Client: The target is a putative bacterial pterin-4-alpha-carbinolamine dehydratase, with this sequence: MATPVVLSNDDIANRLGVNSQWELKDNKLYRRLMFEDFIHAFGFMAQIAMVAEKINHHPEWANVYRTVDIYLTTHDAGGVSEKDFELLAKIEQLIGQP

The starting binder is a nanobody: EVQLLESGGGEVQPGGSLRLSCAASGFTISSYYTSWYRQAPGKQREWVSYINPRGSTDYAESVKGRFTISRDNAKNTLYLQMSSLRAEDTAVYYCAKLRSGPLVLLTEDAIDVWGQGTLVTVKP

Here is the predicted structure of the unmutated complex.
Amino acid sequence: MATPVVLSNDDIANRLGVNSQWELKDNKLYRRLMFEDFIHAFGFMAQIAMVAEKINHHPEWANVYRTVDIYLTTHDAGGVSEKDFELLAKIEQLIGQP
Amino acid sequence: EVQLLESGGGEVQPGGSLRLSCAASGFTISSYYTSWYRQAPGKQREWVSYINPRGSTDYAESVKGRFTISRDNAKNTLYLQMSSLRAEDTAVYYCAKLRSGPLVLLTEDAIDVWGQGTLVTVKP
């Protein structure tokens, strides 16, 4: 499999747009989610895990109680690639955004 | 039309108390998650507290033990009782109706309707 191409910061900003809930933080795509309680946070992470495994691209993330911090990056590319935006789109579908 | 109207803000000394009210119209307040948020100058709006249809409540760690959310279903009104106020509590306080759905998010992108806000100033 060919190494994905690292997107420039300008390309990333254009892809995200000014109204995105994701931001570029520490050279990664970042979003914080807060759920009503731990079980809903953990259940959501399990749904992401299934999607991440199907596309073979996994997030860097942490969960503390109701909060999930998600970072997307492509390690073998050394930055943000199209793979990160693919996973981002799947996460947004799981959230149920219109 | 769904509307939320906050009131009760004002100036208060450190350690003081205030009670915020949020009159709801156009929907039954007890049928939805409803919440308080706040925005300090130069900062992003942050979640403070929610109450759900079952009456369960929860709070951001920074206000837990000092703030109490409640509602009066007969008046269709949400309340936030604030005590032991500190300078860092200075903010515009908003009430909010969360969107319905199987997944409830507290981040502001999940808010269906916002009120216009009421300013709380805790003097230094």

What is the site like?

Consultant: On the target, a strand from Arg31 to Met34 leads into a loop carrying Phe35, Glu36 and Asp37. Helices contribute His40, Phe44, Gln47, Leu94 and Ile95, while other loops supply Gln21, Tyr65, Arg66 and Gln97. Numbering is sequential along each chain, with no antibody scheme. All the structures and outcomes we discuss are computed, not measured.

Client: The first step is D58N, in the binder's CDR2. What does Asp58 touch, and what happens without its charge?

Consultant: The starting design has no reliable placement on the target, so none of its residues has contacts we can name. The mutant scores below it and is not reliably placed either. The starting design stays.

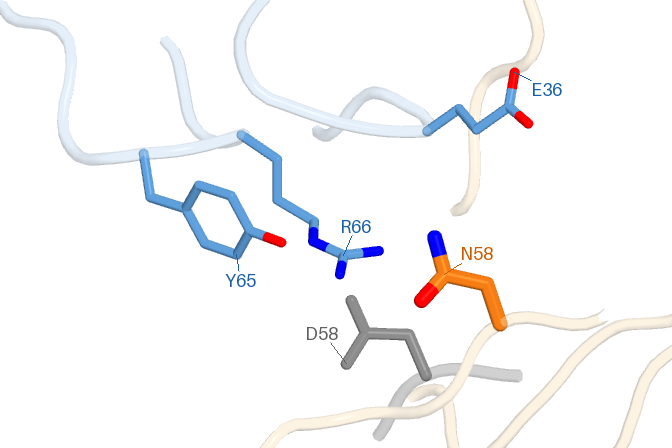
D58N with target Glu36, Tyr65 and Arg66; in close-ups the old side chain is gray, the new one orange and the target's residues blue. The close-ups each come from a single predicted structure, whose polar contacts are dashed; the description keeps to bonds found in a majority of the models.

Client: What about T107L, trading a small polar side chain in CDR3 for a hydrophobic one?

Consultant: It underperforms the starting design in silico and is dropped. With no trustworthy pose, the cause is open.

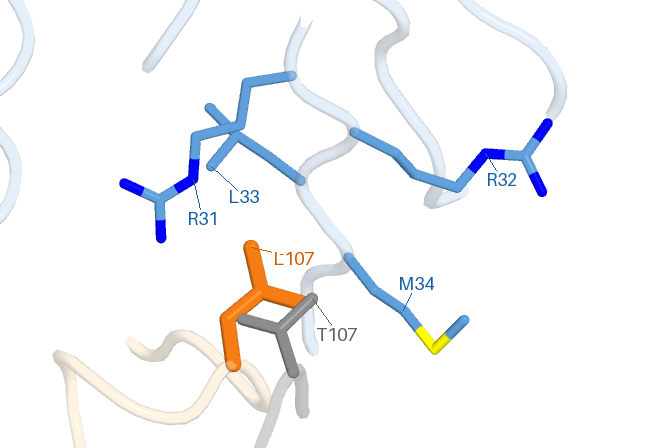
T107L beside target Arg31, Arg32, Leu33 and Met34.

Client: And D109N, further along CDR3?

Consultant: That also scores below the start. Asparagine keeps roughly the shape of aspartate, so the charge may matter, but there are no dependable contacts to confirm it.

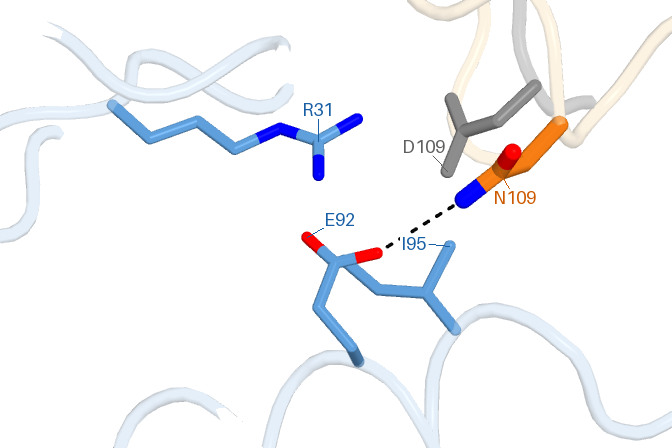
D109N, with the old binder laid onto the new pose, near target Arg31, Glu92 and Ile95.

Client: How does D58Y fare, with an aromatic ring replacing the acid?

Consultant: The starting design outperforms it in silico. Where the ring would sit remains uncertain.

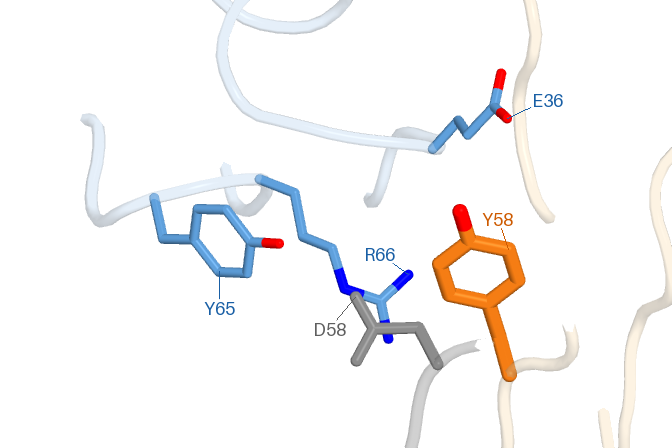
D58Y with target Glu36, Tyr65 and Arg66.

Client: Suppose Y50K in CDR2 comes together with L105F, T107D and D109A in CDR3.

Consultant: The combination scores below the start, and none of it is kept. It rearranges both charges and aromatic rings without settling the pose, so no single mutation can be blamed.

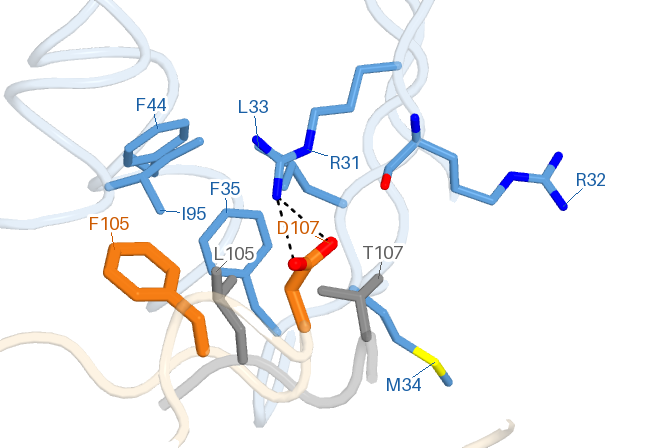
L105F and T107D with target Arg31 to Phe35, Phe44 and Ile95.

Client: What of L103F, V104I, L105Y and D109T, all in CDR3?

Consultant: This set underperforms the start in silico. The loop becomes bulkier and less acidic, but still finds no convincing position on the target.

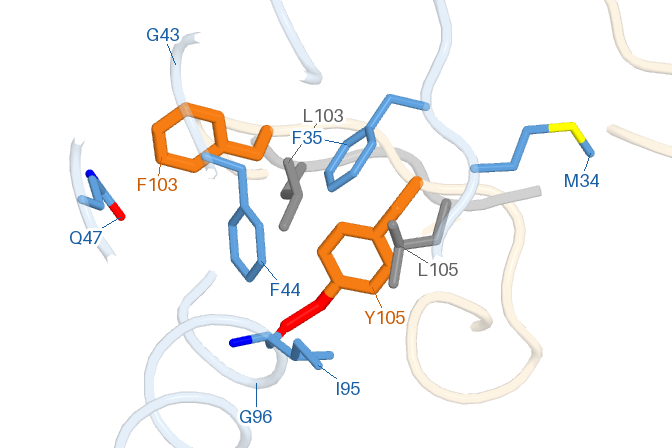
L103F and L105Y among target residues including Phe35, Phe44, Gln47 and Ile95.

Client: D58T puts a small, neutral, branched residue in CDR2. How does that compare?

Consultant: It scores below the start, again without a clear pose. Asparagine, tyrosine and threonine all remove the negative charge, which hints that position 58 prefers an acid.

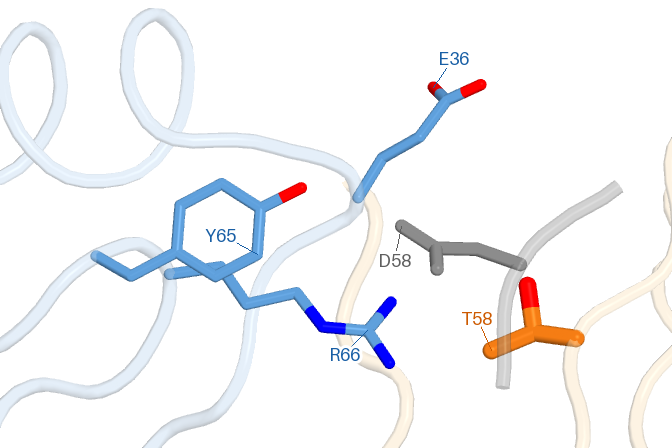
D58T near target Glu36, Tyr65 and Arg66.

Client: Next come Y50S and D58W in CDR2, with V104R and L106E in CDR3.

Consultant: Together they underperform the starting design in silico. Two hydrophobic CDR3 residues become charged while CDR2 changes too, and the uncertain structure cannot separate those effects.

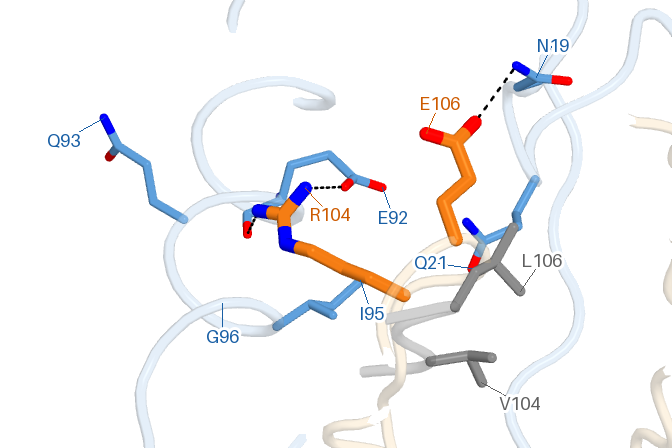
V104R and L106E, with the old binder laid onto the new pose, near target Asn19, Gln21, Glu92 and Ile95.

Client: What does T107F do?

Consultant: Phenylalanine scores below the original threonine, as leucine does. The position may suit something small or polar, though that inference has no reliable pose behind it.

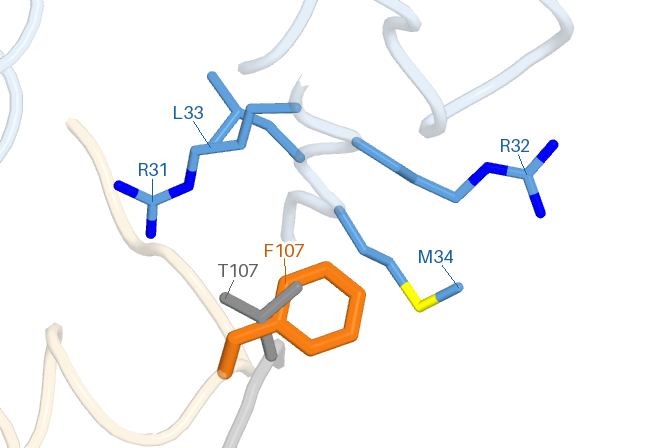
T107F alongside target Arg31 to Met34.

Client: And L106V, which shortens a hydrophobic side chain in CDR3?

Consultant: The start outperforms it in silico. Valine has less reach and branches closer to the backbone, but the placement is too uncertain to say whether either matters.

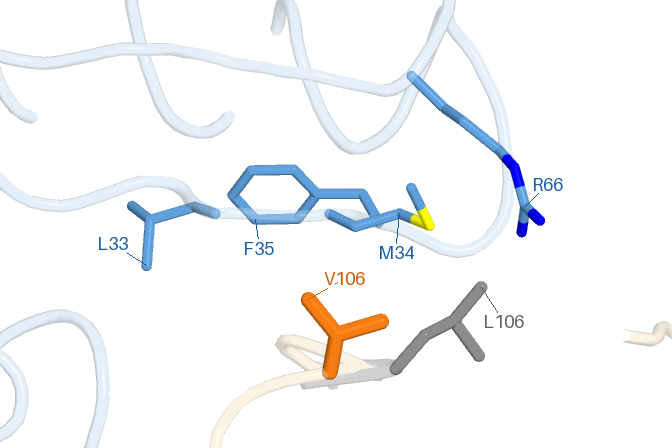
L106V with target Leu33, Met34, Phe35 and Arg66.

Client: How about V104W, a much larger residue in the same loop?

Consultant: It scores below the starting design, which remains the best design so far. No credible contacts emerge to explain the result.

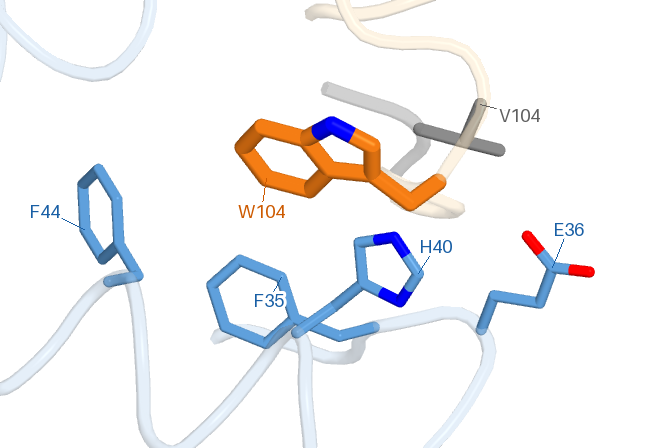
V104W near target Phe35, Glu36, His40 and Phe44.

Client: Now take S56R in CDR2, with S100P, L103F and V104G in CDR3.

Consultant: This design outperforms the start in silico by a wide margin. It becomes the best design so far, and all four mutations carry forward.

There is now a well-defined predicted pose. The binder's Arg56 forms salt bridges with target Glu36 and Asp37. Its Phe103 rests against target Phe35, Phe44 and Gln47, and Gly104 makes a backbone-to-backbone hydrogen bond with target Glu36. Pro100 only grazes the target's Gln97 and Pro98.

The chemistry is plausible: a long, positive side chain meets neighboring acids, a ring meets an aromatic patch, and glycine lets the main chain approach closely. This step cannot divide the credit, however. L103F also appears in an earlier set that scores below the start, so it does not guarantee a gain.

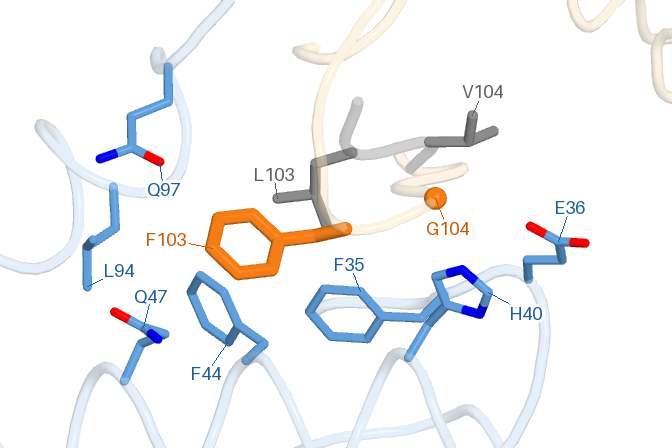
L103F and V104G with target residues including Phe35, Glu36, His40, Phe44 and Gln47.

Client: From that design, what happens with D58Y, G104M, L105I and L106W?

Consultant: Beforehand, the binder's Asp58 has a salt bridge with target Arg66, and Gly104 has its backbone bond to Glu36. Leu105 lies against target Leu33 and Phe35. Leu106 pairs its backbone with that of target Met34 and contacts Met34, Phe35 and Glu36.

The mutant scores far below the best design so far and is discarded.

Both backbone bonds survive, and the new residues find partners on the target: Tyr58 hydrogen-bonds to Glu36, Met104 reaches His40, Ile105 meets Phe35, Phe44 and Ile95, and Trp106 extends to Arg66. But the salt bridge to Arg66 is gone, as is the one from binder Arg56 to Asp37. The binder's Trp47 and Tyr50 also lose their packing against Arg66 and Glu36, respectively. The added bulk may not repay the lost charge pairs, although no one mutation is isolated.

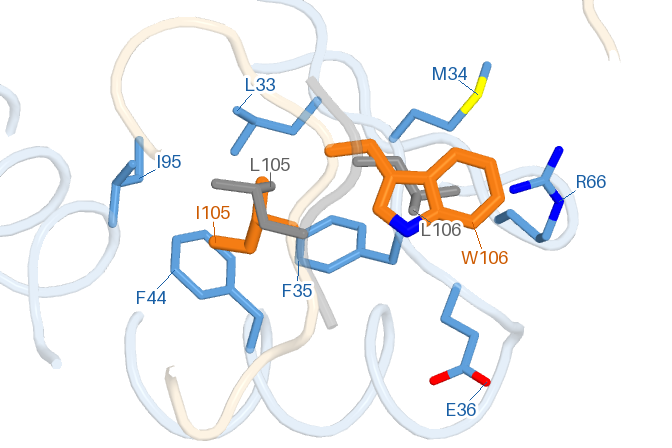
L106W and L105I with target Leu33 to Glu36, Phe44, Arg66 and Ile95.

Client: What about D109F on its own?

Consultant: The binder's Asp109 forms a salt bridge with target Arg31, touches Ile95, and sits near the like charge of Glu92. With phenylalanine there, the design underperforms heavily in silico, so aspartate stays. The pose is no longer dependable. Any relief from repulsion by Glu92 seems to count for less than the pairing with Arg31.

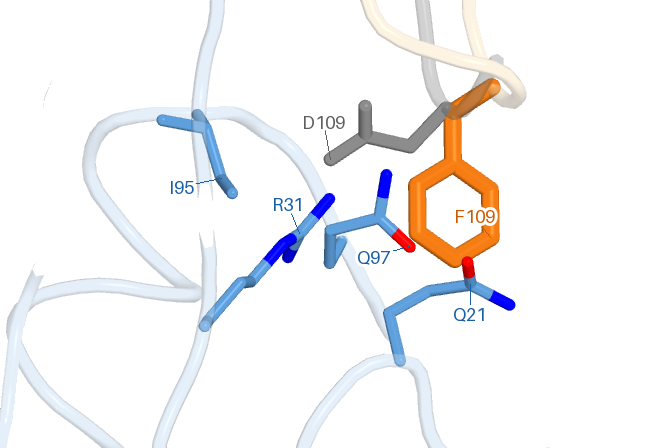
D109F with target Gln21, Arg31, Ile95 and Gln97.

Client: G104V restores the original valine. How does it compare?

Consultant: Gly104 meets the target through its backbone bond to Glu36. The reversion scores below the best design so far and is not kept. Val104 retains that bond and adds contact with target Glu36 and His40, while binder Asp109 shifts its packing from Ile95 to Gln21.

This isolates a contribution from glycine, perhaps because it allows a backbone shape or close fit that valine strains. The pose persists with valine, though, so the other mutations that arrive with V104G appear to matter as well.

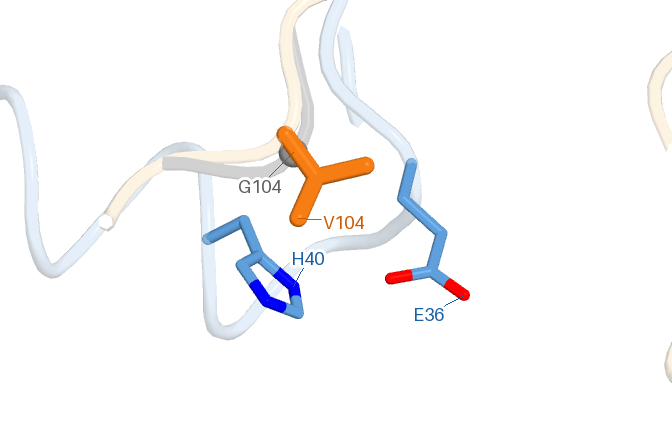
G104V beside target Glu36 and His40.

Client: And G101T, also in CDR3?

Consultant: Gly101 only brushes the target's Gln97 and Pro98. The threonine version scores above the best design so far and takes its place.

Thr101 itself makes just a glancing contact with target Ile95, and the other changes lie elsewhere. Binder Asn52 gains a hydrogen bond to target Glu36, Phe103 reaches His40, and Leu105 reaches Ile95. Meanwhile, binder Arg99 loses its hydrogen bond to the Ile95 backbone, and Asp109 no longer packs against that residue. Threonine's branched side chain may restrict the loop in a way that seats its hydrophobic neighbors better.

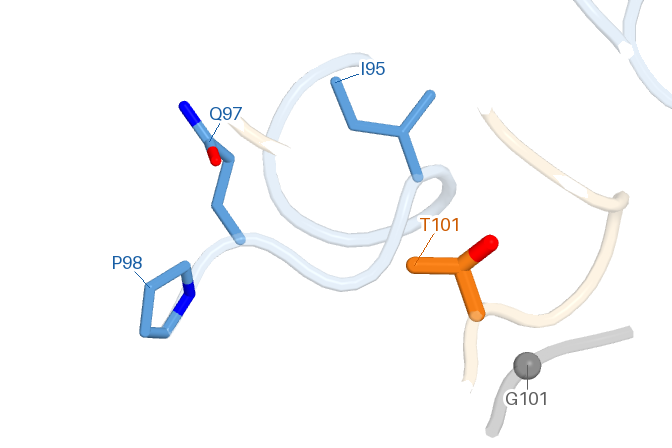
G101T near target Ile95, Gln97 and Pro98.

Client: With Thr101 in place, what does the charge reversal D109K do?

Consultant: Here Asp109 lies against target Gln21 and keeps its salt bridge with Arg31. Lysine scores far below it, and the mutation is dropped.

Lys109 still touches Gln21 but cannot pair with the positive Arg31. The binder's Trp47 loses contact with target Met34 and Arg66, and Tyr50 loses its packing against Glu36. New contacts from binder Pro102 to Ile95 and Thr107 to Gln21 evidently do not compensate. Taken with asparagine and phenylalanine, this suggests that position 109 needs its negative charge.

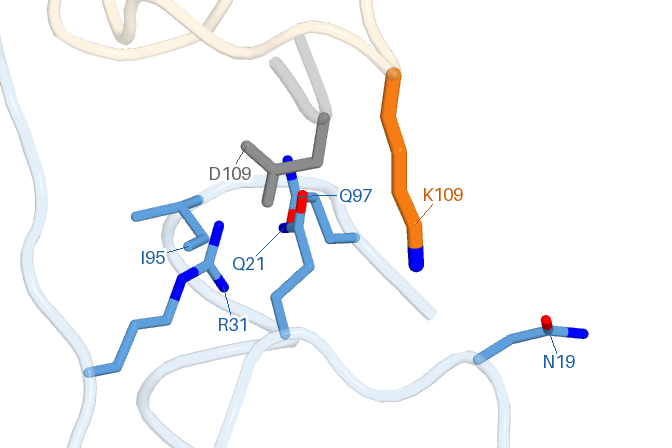
D109K with target Asn19, Gln21, Arg31, Ile95 and Gln97.

Client: How does P102Q, in the same loop, turn out?

Consultant: Pro102 skims the target's Leu94, Ile95 and Gly96. The mutant outperforms the best design so far in silico, and Gln102 is carried forward.

Its backbone hydrogen-bonds to the backbone of target Gln97, while the bond from binder Asn52 to Glu36 disappears. Proline restricts the main chain and has no amide hydrogen to donate, so the benefit may come more from removing proline than from glutamine's side chain.

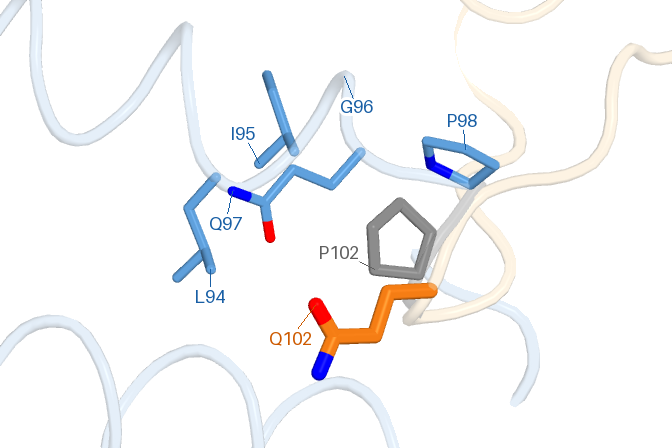
P102Q alongside target Leu94 to Pro98.

Client: What about T101N, next door?

Consultant: Thr101 has only faint contact with target Ile95, Gln97 and Pro98. Asparagine underperforms it in silico by a large margin, so threonine stays.

Asn101 hardly engages Gln97 and Pro98, but its neighbors change. Binder Gln102 loses its backbone bond to Gln97, and Phe103 loses His40. Binder Arg99 moves its hydrogen bond from the backbone of Gly96 to that of Ile95, and Leu105 picks up Leu33. Neither glycine nor asparagine branches at the first side-chain carbon, which fits the idea that threonine acts by shaping the loop.

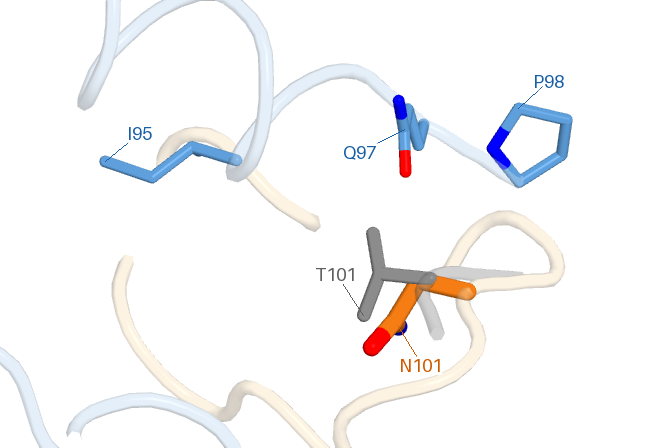
T101N with target Ile95, Gln97 and Pro98.

Client: Which design is best overall?

Consultant: The one carrying S56R, S100P, G101T, P102Q, L103F and V104G. It scores far above the start, and its interface is predicted with confidence. Its sequence is: EVQLLESGGGEVQPGGSLRLSCAASGFTISSYYTSWYRQAPGKQREWVSYINPRGRTDYAESVKGRFTISRDNAKNTLYLQMSSLRAEDTAVYYCAKLRPTQFGLLTEDAIDVWGQGTLVTVKP

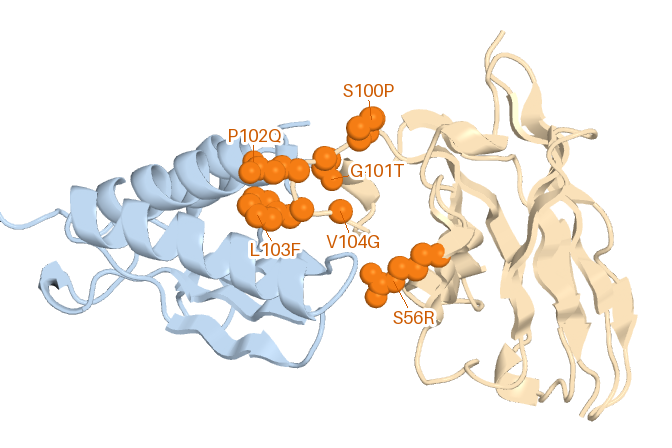
The whole final complex, with the target pale blue, the binder pale orange and the side chains that differ from the start as orange spheres.

Client: So what does this target want from a binder?

Consultant: The predictions favor a CDR3 that pairs its backbone with the target's: Gln102 with Gln97, Gly104 with Glu36, and Leu106 with Met34. Hydrophobic side chains fill in around those bonds. The binder's aromatic Phe103 sits among target Phe35, His40, Gly43, Phe44, Gln47 and Leu94, while Leu105 and Leu106 both cover Phe35. Glycine is preferred at 104 and threonine at 101, probably for loop shape. The small, polar Thr107 hydrogen-bonds to target Arg31.

Around that core, they favor complementary charges: binder Arg56 against Glu36 and Asp37, Asp58 against Arg66, and Asp109 against Arg31. Asp58 also hydrogen-bonds to target Tyr65. The binder's Tyr33 and Tyr50 add hydrogen bonds to Glu36, and framework Trp47 rests on Met34 and Arg66.

They disfavor removing the acid at 58 or 109, enlarging 104, shortening Leu106 to valine, placing a large hydrophobic residue at 107, or having asparagine at 101 or proline at 102. Extra contact alone is a poor guide here, and predicted binding is best when the charge pairs and backbone bonds are kept together.